Student: What surface of the target does this binder cover?

Tutor: A mostly helical, largely hydrophobic face, with some charged side chains, on the sporulation initiation factor Spo0A C-terminal domain-containing protein from Lachnospiraceae. All structures and binding effects here are computed rather than measured.

Student: The target sequence is: MNPEKKQKIEKNLRIIAKREGITPEEVKSEIGRAVSYAMKSSDPKVQHFWNSFPCEGDSPTVEEVIAYLAEKLSKEIW

The starting nanobody is: QVQLQESGGGLVQPGGSLRLSCAASGTSVSSLFMGWYRQAPGKERELVASIFSNYIKDYAESVEGRFTISRDNVKNTLYLQMNSLKPEDTAMYYCRDFLSDSWGQGTQVTVSS

Modelled complex:
């Protein structure tokens, strides 16, 4: 992942954490749980989304999901 | 399959407020990433606001500071609070679940004096 994008994401996570009164690690953990839950969806379109997701490791990281979705938001409707 | 139903649209005067709702239902209701779009007559559909995991919210520049997106995970309902409405906000508003690529049928918002 682009280091500049990673730093921006980490900054946003800190802003969220301050607002919520928890640590940035807790915010990232909660998002990770939400991502994991969504990856278990039985909806075929959701499964296709995850199967085509570009990740470097065996599964997407929270940062990778955030970066990918931010890029998709700046594009046309899917 | 996720099903989405918008409500809360209507006719309002400039400066007024409306709250849109989008009820999500279906076999696998996992609303990780949702958003509100709008389409005015003769214009392309545009993203107005999005929410990721209840924490990460993003807004079109034209509505920043006036609109607030939120989600109630217990009710599986997405909201758009629209304040300080302007005639330019007149459009059909649609909710979308990005992962399932599901759309609602839309709710009309008309801002007119």
């Amino acid at each position: 992942m682009n280091p500049e994008k990673k730093q921006k994401i980490e900054k946003n996570l800190r802003i969220i954490a301050k607002r919520e009164g928890i640590t940035p690690e807790e915010v990232k953990s909660e998002i990770g749980r939400a991502v994991s839950y969504a990856m278990k969806s039985s909806d075929p379109k959701v499964q296709h989304f995850w199967n085509s997701f570009p990740c470097e490791g065996d599964s997407p990281t929270v940062e990778e999901v955030i970066a990918y979705l931010a890029e998709k938001l700046s594009k046309e409707i899917w | 399959q996720v099903q989405l139903q918008e409500s809360g649209g209507g006719l309002v005067q400039p400066g007024g407020s409306l709250r849109l709702s989008c009820a999500a239902s279906g076999t696998s209701v996992s609303s990780l990433f949702m958003g509100w779009y709008r389409q005015a007559p003769g214009k392309e559909r545009e993203l107005v606001a999005s929410i990721f995991s209840n924490y990460i919210k993003d807004y079109a520049e034209s509505v920043e500071g006036r609109f607030t997106i939120s989600r109630d995970n217990v009710k599986n309902t997405l909201y758009l609070q629209m304040n300080s409405l302007k005639p330019e906000d007149t459009a059909m508003y649609y909710c979308r679940d990005f992962l399932s690529d599901s759309w609602g049928q839309g709710t009309q918002v008309t801002v007119s004096s």

Numbering each chain sequentially, without an antibody scheme, where do they meet?

Tutor: The binder's CDR1 sets Leu32 against target Ala34, Val35, Ala38 and Trp50. Its CDR2 gathers Phe52, Tyr55 and Ile56 around target Ile31, and its CDR3 rests Leu99 on target Val46, Phe49 and Trp50. This design is the current lead, and each round mutates whichever binder holds that place.

Student: Evaluate Phe52Ser + Asp58Asn: better binder, worse binder, or equivalent?

Tutor: A far worse binder is predicted, with no reliable pose. In CDR2, Phe52 lies against target Ile31, Val65 and Leu69, while Asp58 has no steady partner. Serine probably leaves that greasy patch uncovered, though the two mutations aren't separated.

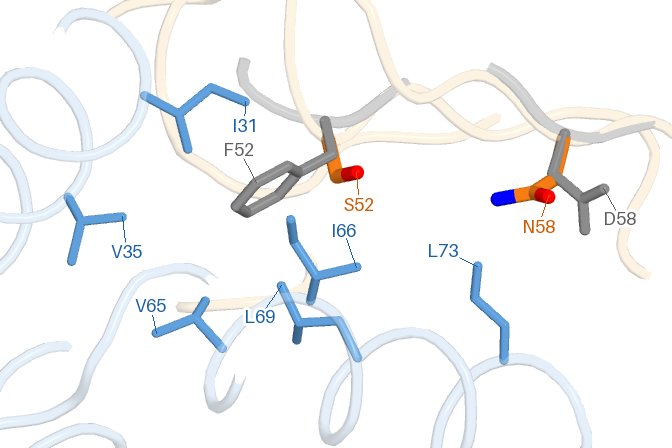
Phe52Ser + Asp58Asn overlaid on the earlier pose near target Ile31, Val65 and Leu69, with old side chains gray, new ones orange and target residues blue. Each close-up shows one of several predicted models, with close polar atoms joined by dashes; the text follows the consensus of the predictions, so the two can differ.

Student: Does Ser28Trp give better affinity than the current lead has?

Tutor: No, about equal predicted affinity. This CDR1 serine has no lasting contact, and tryptophan only grazes target Ser41 and Ser42. Binder Val2 gains a backbone hydrogen bond to target Asp43, without evident benefit. Ser28 stays.

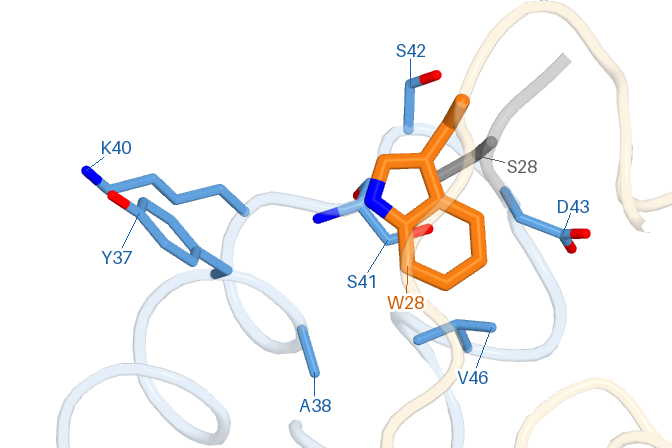
Ser28Trp with target Ser41, Ser42 and Asp43.

Student: Judge Ser50Val + Leu99Ile: does binding drop?

Tutor: No, predicted binding holds steady, and neither is adopted. At CDR2 position 50, valine skims target Leu73 just as serine does. Isoleucine at 99 keeps leucine's contacts with target Val46, Phe49 and Trp50, suggesting that this patch accepts a similar branched hydrocarbon.

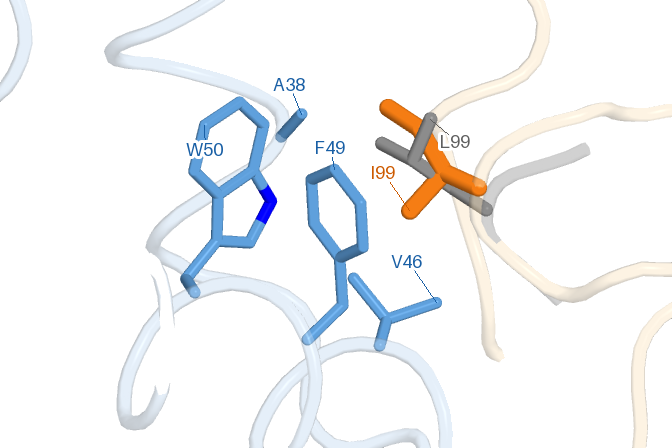
Leu99Ile with target Val46, Phe49 and Trp50.

Student: What happens to affinity with Leu99Arg + Ser100Tyr?

Tutor: Predicted affinity falls steeply, and the binder can't be placed with confidence. In CDR3, Ser100 only brushes target Asp43, Lys45 and Val46, whereas Leu99 occupies the hydrophobic patch. Putting a charge on that patch is the likelier problem, although tyrosine's bulk could contribute.

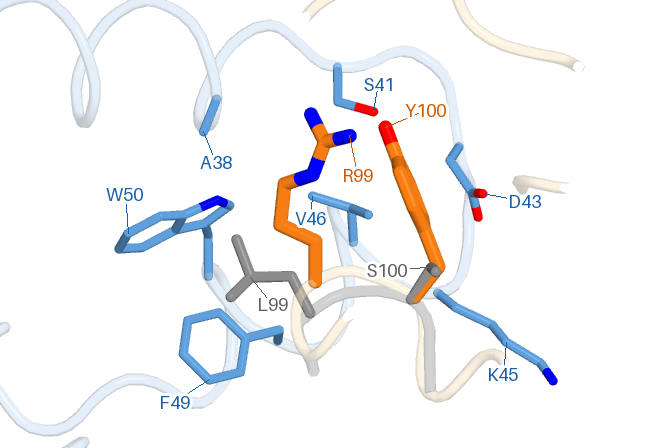
Leu99Arg + Ser100Tyr overlaid on the earlier pose near target Asp43, Val46, Phe49 and Trp50.

Student: After Phe98Leu, does the nanobody bind more or less avidly?

Tutor: Apparently neither; modelled binding looks unchanged. Phe98 in CDR3 leans on target Leu73, which leucine scarcely reaches. The ring seems dispensable here, but the current lead stays as it is.

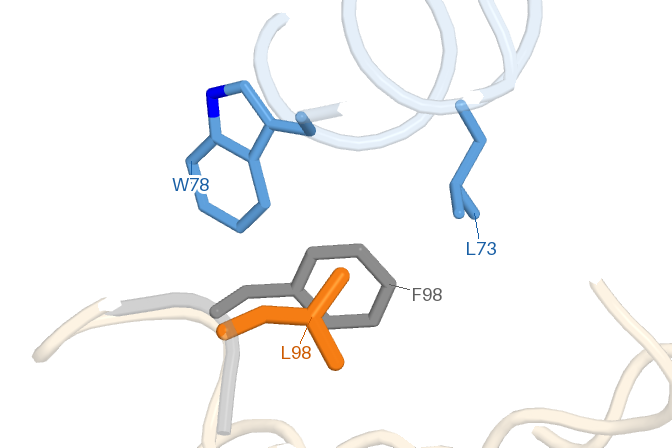
Phe98Leu with target Leu73 and Trp78.

Student: Would you expect Tyr55Ser + Phe98Gly to help engagement?

Tutor: No, it is expected to hinder engagement severely, leaving no trustworthy pose. Binder Tyr55 nestles against target Ile16, Glu20, Glu30 and Ile31, with a hydrogen bond to Glu30 and a backbone one to Arg19. Serine is probably too small to substitute, while glycine removes the side chain facing target Leu73 and may loosen CDR3.

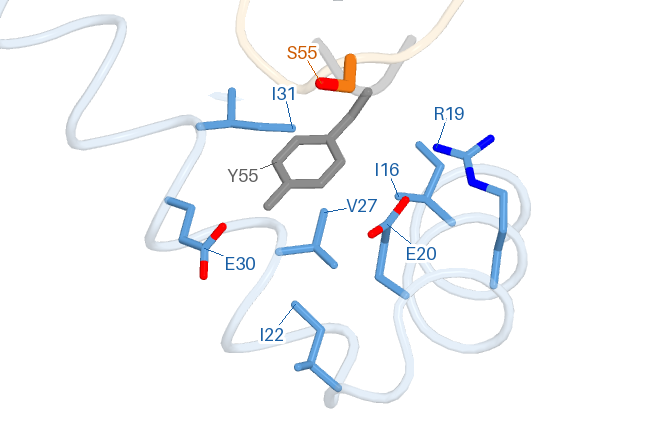
Tyr55Ser overlaid on the earlier pose near target Ile16, Arg19, Glu30 and Ile31.

Student: How does Phe52Glu rate: better, worse, or equivalent?

Tutor: Far worse in the prediction, with no dependable pose. This lone mutation swaps a ring resting on target Ile31, Val65 and Leu69 for a carboxylate. Burying a charge without a partner is costly, so the site apparently needs a nonpolar residue.

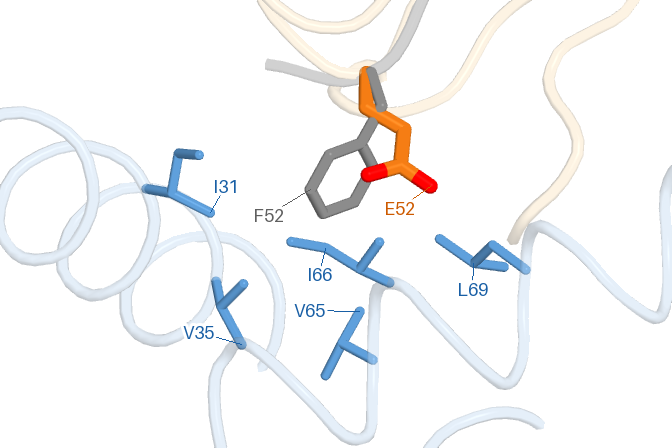
Phe52Glu overlaid on the earlier pose near target Ile31, Val65 and Leu69.

Student: Does Ser28Thr improve on the current lead's affinity?

Tutor: No, computed affinity is about equal. Unlike serine, threonine makes a backbone hydrogen bond to target Tyr37, and binder Val29 settles against that same residue. These additions bring no evident gain, so the starting design remains the current lead.

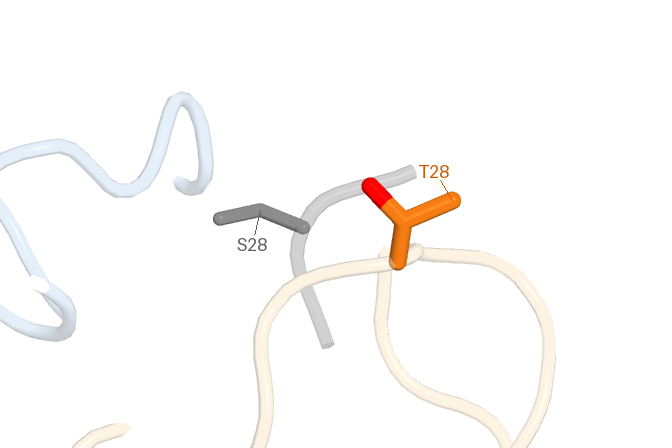
Ser28Thr, with the old binder overlaid on the new pose and no target residue near enough to draw.

Student: Take Phe33Ser + Ser50Asn: does binding drop?

Tutor: No, predicted binding climbs, and this becomes the current lead. Phe33 in CDR1 presses on target Leu69, Leu73 and Trp78, while serine merely brushes the leucines. However, binder Asn50 now sits firmly against target Leu73, and binder Phe98 gains target Leu69 and Lys72. Removing the ring may let its neighbours settle, but neither mutation can take sole credit.

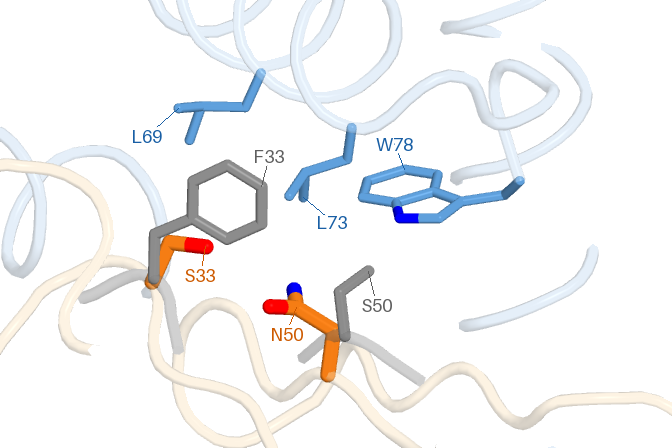
Phe33Ser + Ser50Asn with target Leu69, Leu73 and Trp78.

Student: What happens to affinity when Ser30Tyr + Phe98Ile is introduced?

Tutor: Predicted affinity rises, and both carry forward. In CDR1, Ser30 by now hardly meets target Tyr37, whereas tyrosine spreads over Ala34, Tyr37 and Ala38, where small alanines leave room for a ring. Binder Ile98 keeps target Leu73 but gives up Leu69 and Lys72. The tyrosine plausibly drives the gain, though it isn't tried alone.

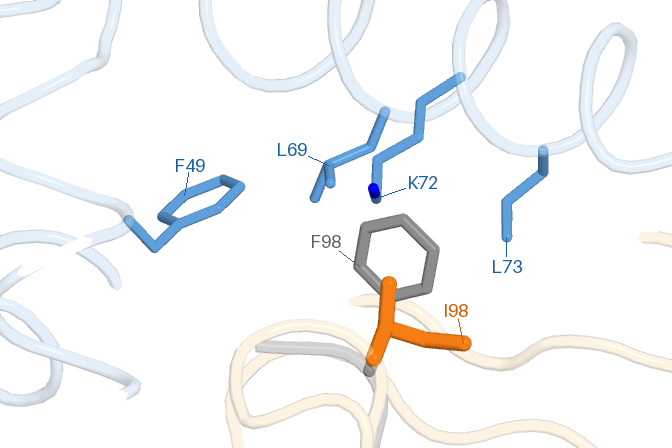
Phe98Ile with target Leu69, Lys72 and Leu73.

Student: After Ser53Thr, is the target bound more or less avidly?

Tutor: More avidly, the prediction suggests, so Thr53 joins the current lead. This CDR2 serine only skims target Ile31 and Ala34. Threonine fits against Ile31, and binder Ile56 gains target Ile16. The extra methyl group probably fills a small hydrophobic gap.

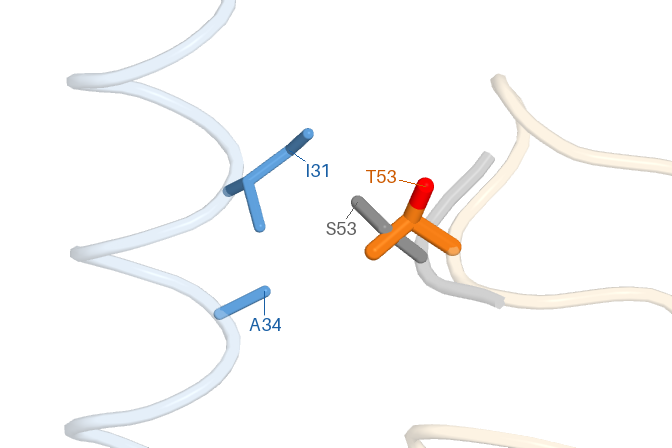
Ser53Thr with target Ile31 and Ala34.

Student: Should Ile56Met + Leu99Glu help the binder engage?

Tutor: No, it is predicted to hinder engagement greatly, and no convincing pose emerges. In the current lead, Ile56 contacts target Ile16, Ile66 and Trp78, and Leu99 covers target Val46, Phe49 and Trp50. Variants with either charge at 99 fare badly, suggesting that the patch rejects charge, although each carries a second mutation.

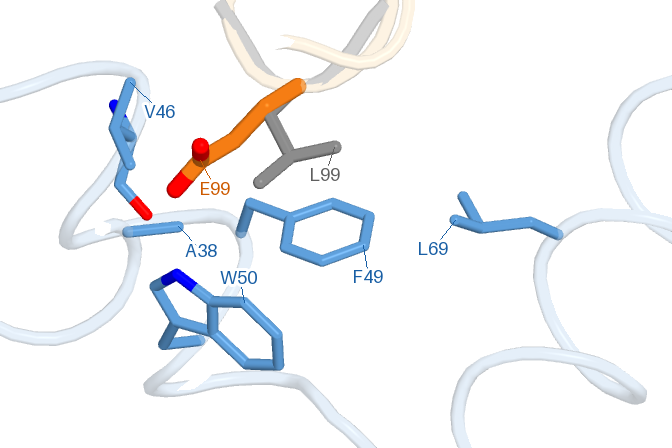
Leu99Glu overlaid on the earlier pose near target Val46, Phe49 and Trp50.

Student: Evaluate Val29His + Phe52Leu: better, worse, or equivalent?

Tutor: A better binder by prediction, and both are kept. Neither residue at CDR1 position 29 has a steady target contact. Binder Phe52 covers target Ile31, Val65, Ile66 and Leu69, while leucine retains Ile66 and Leu69. A smaller hydrophobe may fit more comfortably, but the contacts don't really explain the gain.

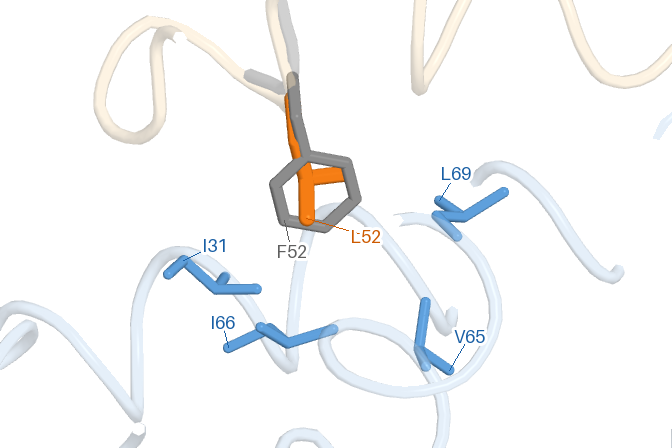
Phe52Leu with target Ile31, Val65, Ile66 and Leu69.

Student: Does Leu32Ala + Leu99Met give better affinity than the current lead has?

Tutor: No, much poorer predicted affinity. Binder Leu32 spans target Ala34, Val35, Ala38 and Trp50, whereas alanine just grazes Ala34. Methionine at 99 holds target Phe49 and Trp50 but loses Val46, and binder Tyr30, Leu52 and Tyr55 also shed contacts. A cavity at 32 is a plausible cause, though methionine may share the blame.

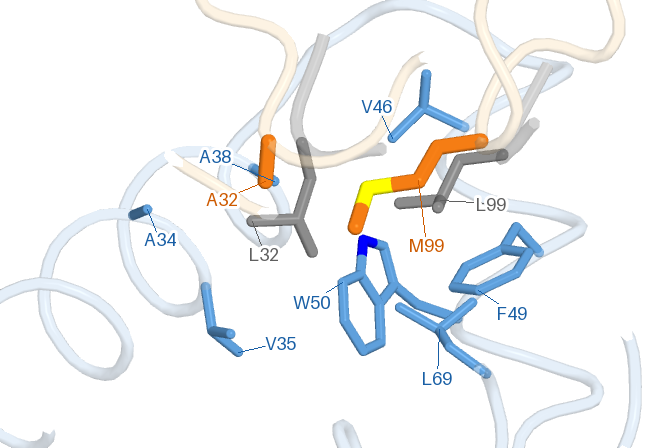
Leu32Ala + Leu99Met with target Ala34, Val35, Val46, Phe49 and Trp50.

Student: Judge Leu32Gly + Ser33Asp: does binding drop?

Tutor: Yes, modelled binding drops sharply, and the pose becomes uncertain. Glycine removes the side chain that reaches target Val35 and Trp50, while aspartate puts a charge where serine lightly meets target Leu69. Either could be harmful on such a nonpolar surface.

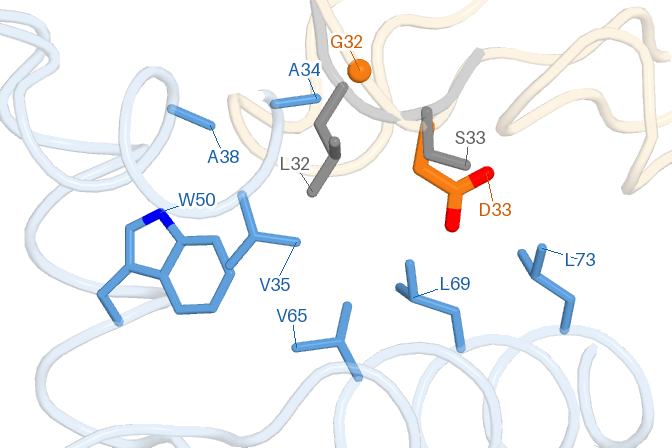
Leu32Gly + Ser33Asp overlaid on the earlier pose near target Val35, Trp50 and Leu69.

Student: What does Ser33Tyr + Arg96His do to affinity?

Tutor: Computed affinity falls a long way. Tyrosine lies against target Leu69 and Leu73, where serine only brushes Leu69, but framework Leu47 of the binder loses target Leu73. Arg96 in CDR3, though near the target's positive Lys72, forms a salt bridge with its Glu76; histidine has no steady contact. The lost bridge, renewed bulk at 33, or both may be responsible.

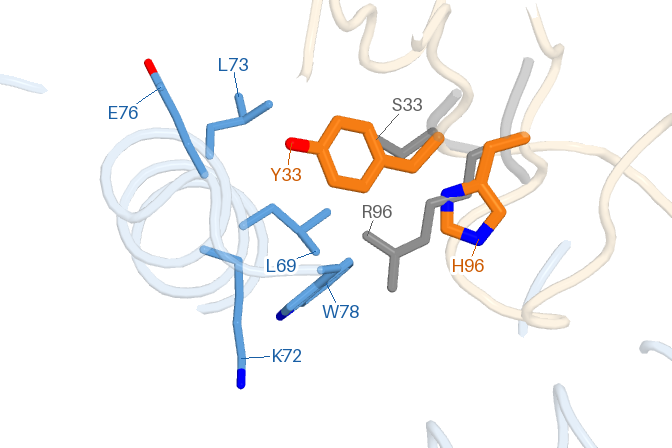
Ser33Tyr + Arg96His with target Leu69, Lys72, Leu73 and Glu76.

Student: After Thr53Leu + Tyr55Met, does it bind more or less avidly?

Tutor: Far less avidly, according to the prediction. Leucine at 53 extends beyond target Ile31 to Val35, Val65 and Leu69, but binder Leu32 loses target Val35 and Ala38, perhaps through crowding. Methionine at 55 keeps target Val27, Glu30 and Ile31, yet loses Ile16, Glu20 and tyrosine's hydrogen bonds. The added packing apparently can't repay those losses.

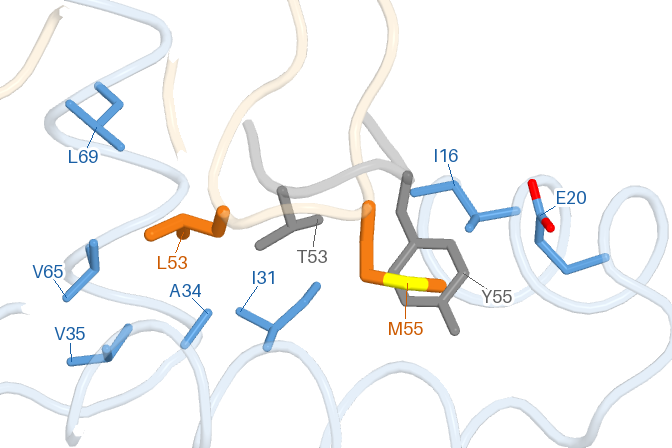
Thr53Leu + Tyr55Met with target Ile16, Glu20, Ile31, Val35 and Leu69.

Student: Which design comes out best overall?

Tutor: The one carrying Val29His + Ser30Tyr + Phe33Ser + Ser50Asn + Phe52Leu + Ser53Thr + Phe98Ile. It is predicted to bind far better than the start, with a confidently modelled interface.

Its sequence is: QVQLQESGGGLVQPGGSLRLSCAASGTSHYSLSMGWYRQAPGKERELVANILTNYIKDYAESVEGRFTISRDNVKNTLYLQMNSLKPEDTAMYYCRDILSDSWGQGTQVTVSS

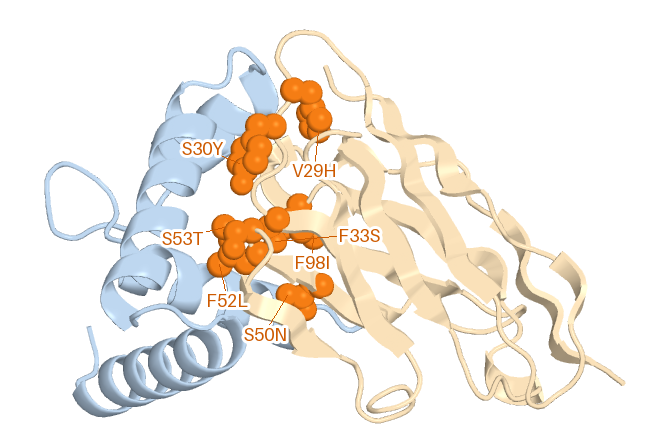
The final complex, with the target pale blue, the binder pale orange and side chains that differ from the start as orange spheres.

Student: So what does this target want from a binder?

Tutor: The predictions favor medium-sized hydrophobic side chains at the core: Leu32 against target Val35 and Trp50, Leu52 against target Ile66 and Leu69, and leucine or isoleucine at 99 over target Val46, Phe49 and Trp50. They also favor compact Thr53 beside target Ile31, the only gain traced to a single mutation.

Around that core, the favored binder keeps Tyr55, which combines ring packing with a hydrogen bond to target Glu30, and Arg96, which pairs with target Glu76. It also has Tyr30 across target Ala34, Tyr37 and Ala38, and a small Ser33, with Asn50 and Ile98 meeting target Leu73. The support for these choices comes from paired mutations.

Changes at binder position 28 make little predicted difference. The predictions argue against charge at 52 and, with less certain attribution, against charge at 99, shrinking Leu32, replacing Tyr55 or Arg96, and adding bulk beyond serine at 33 or threonine at 53.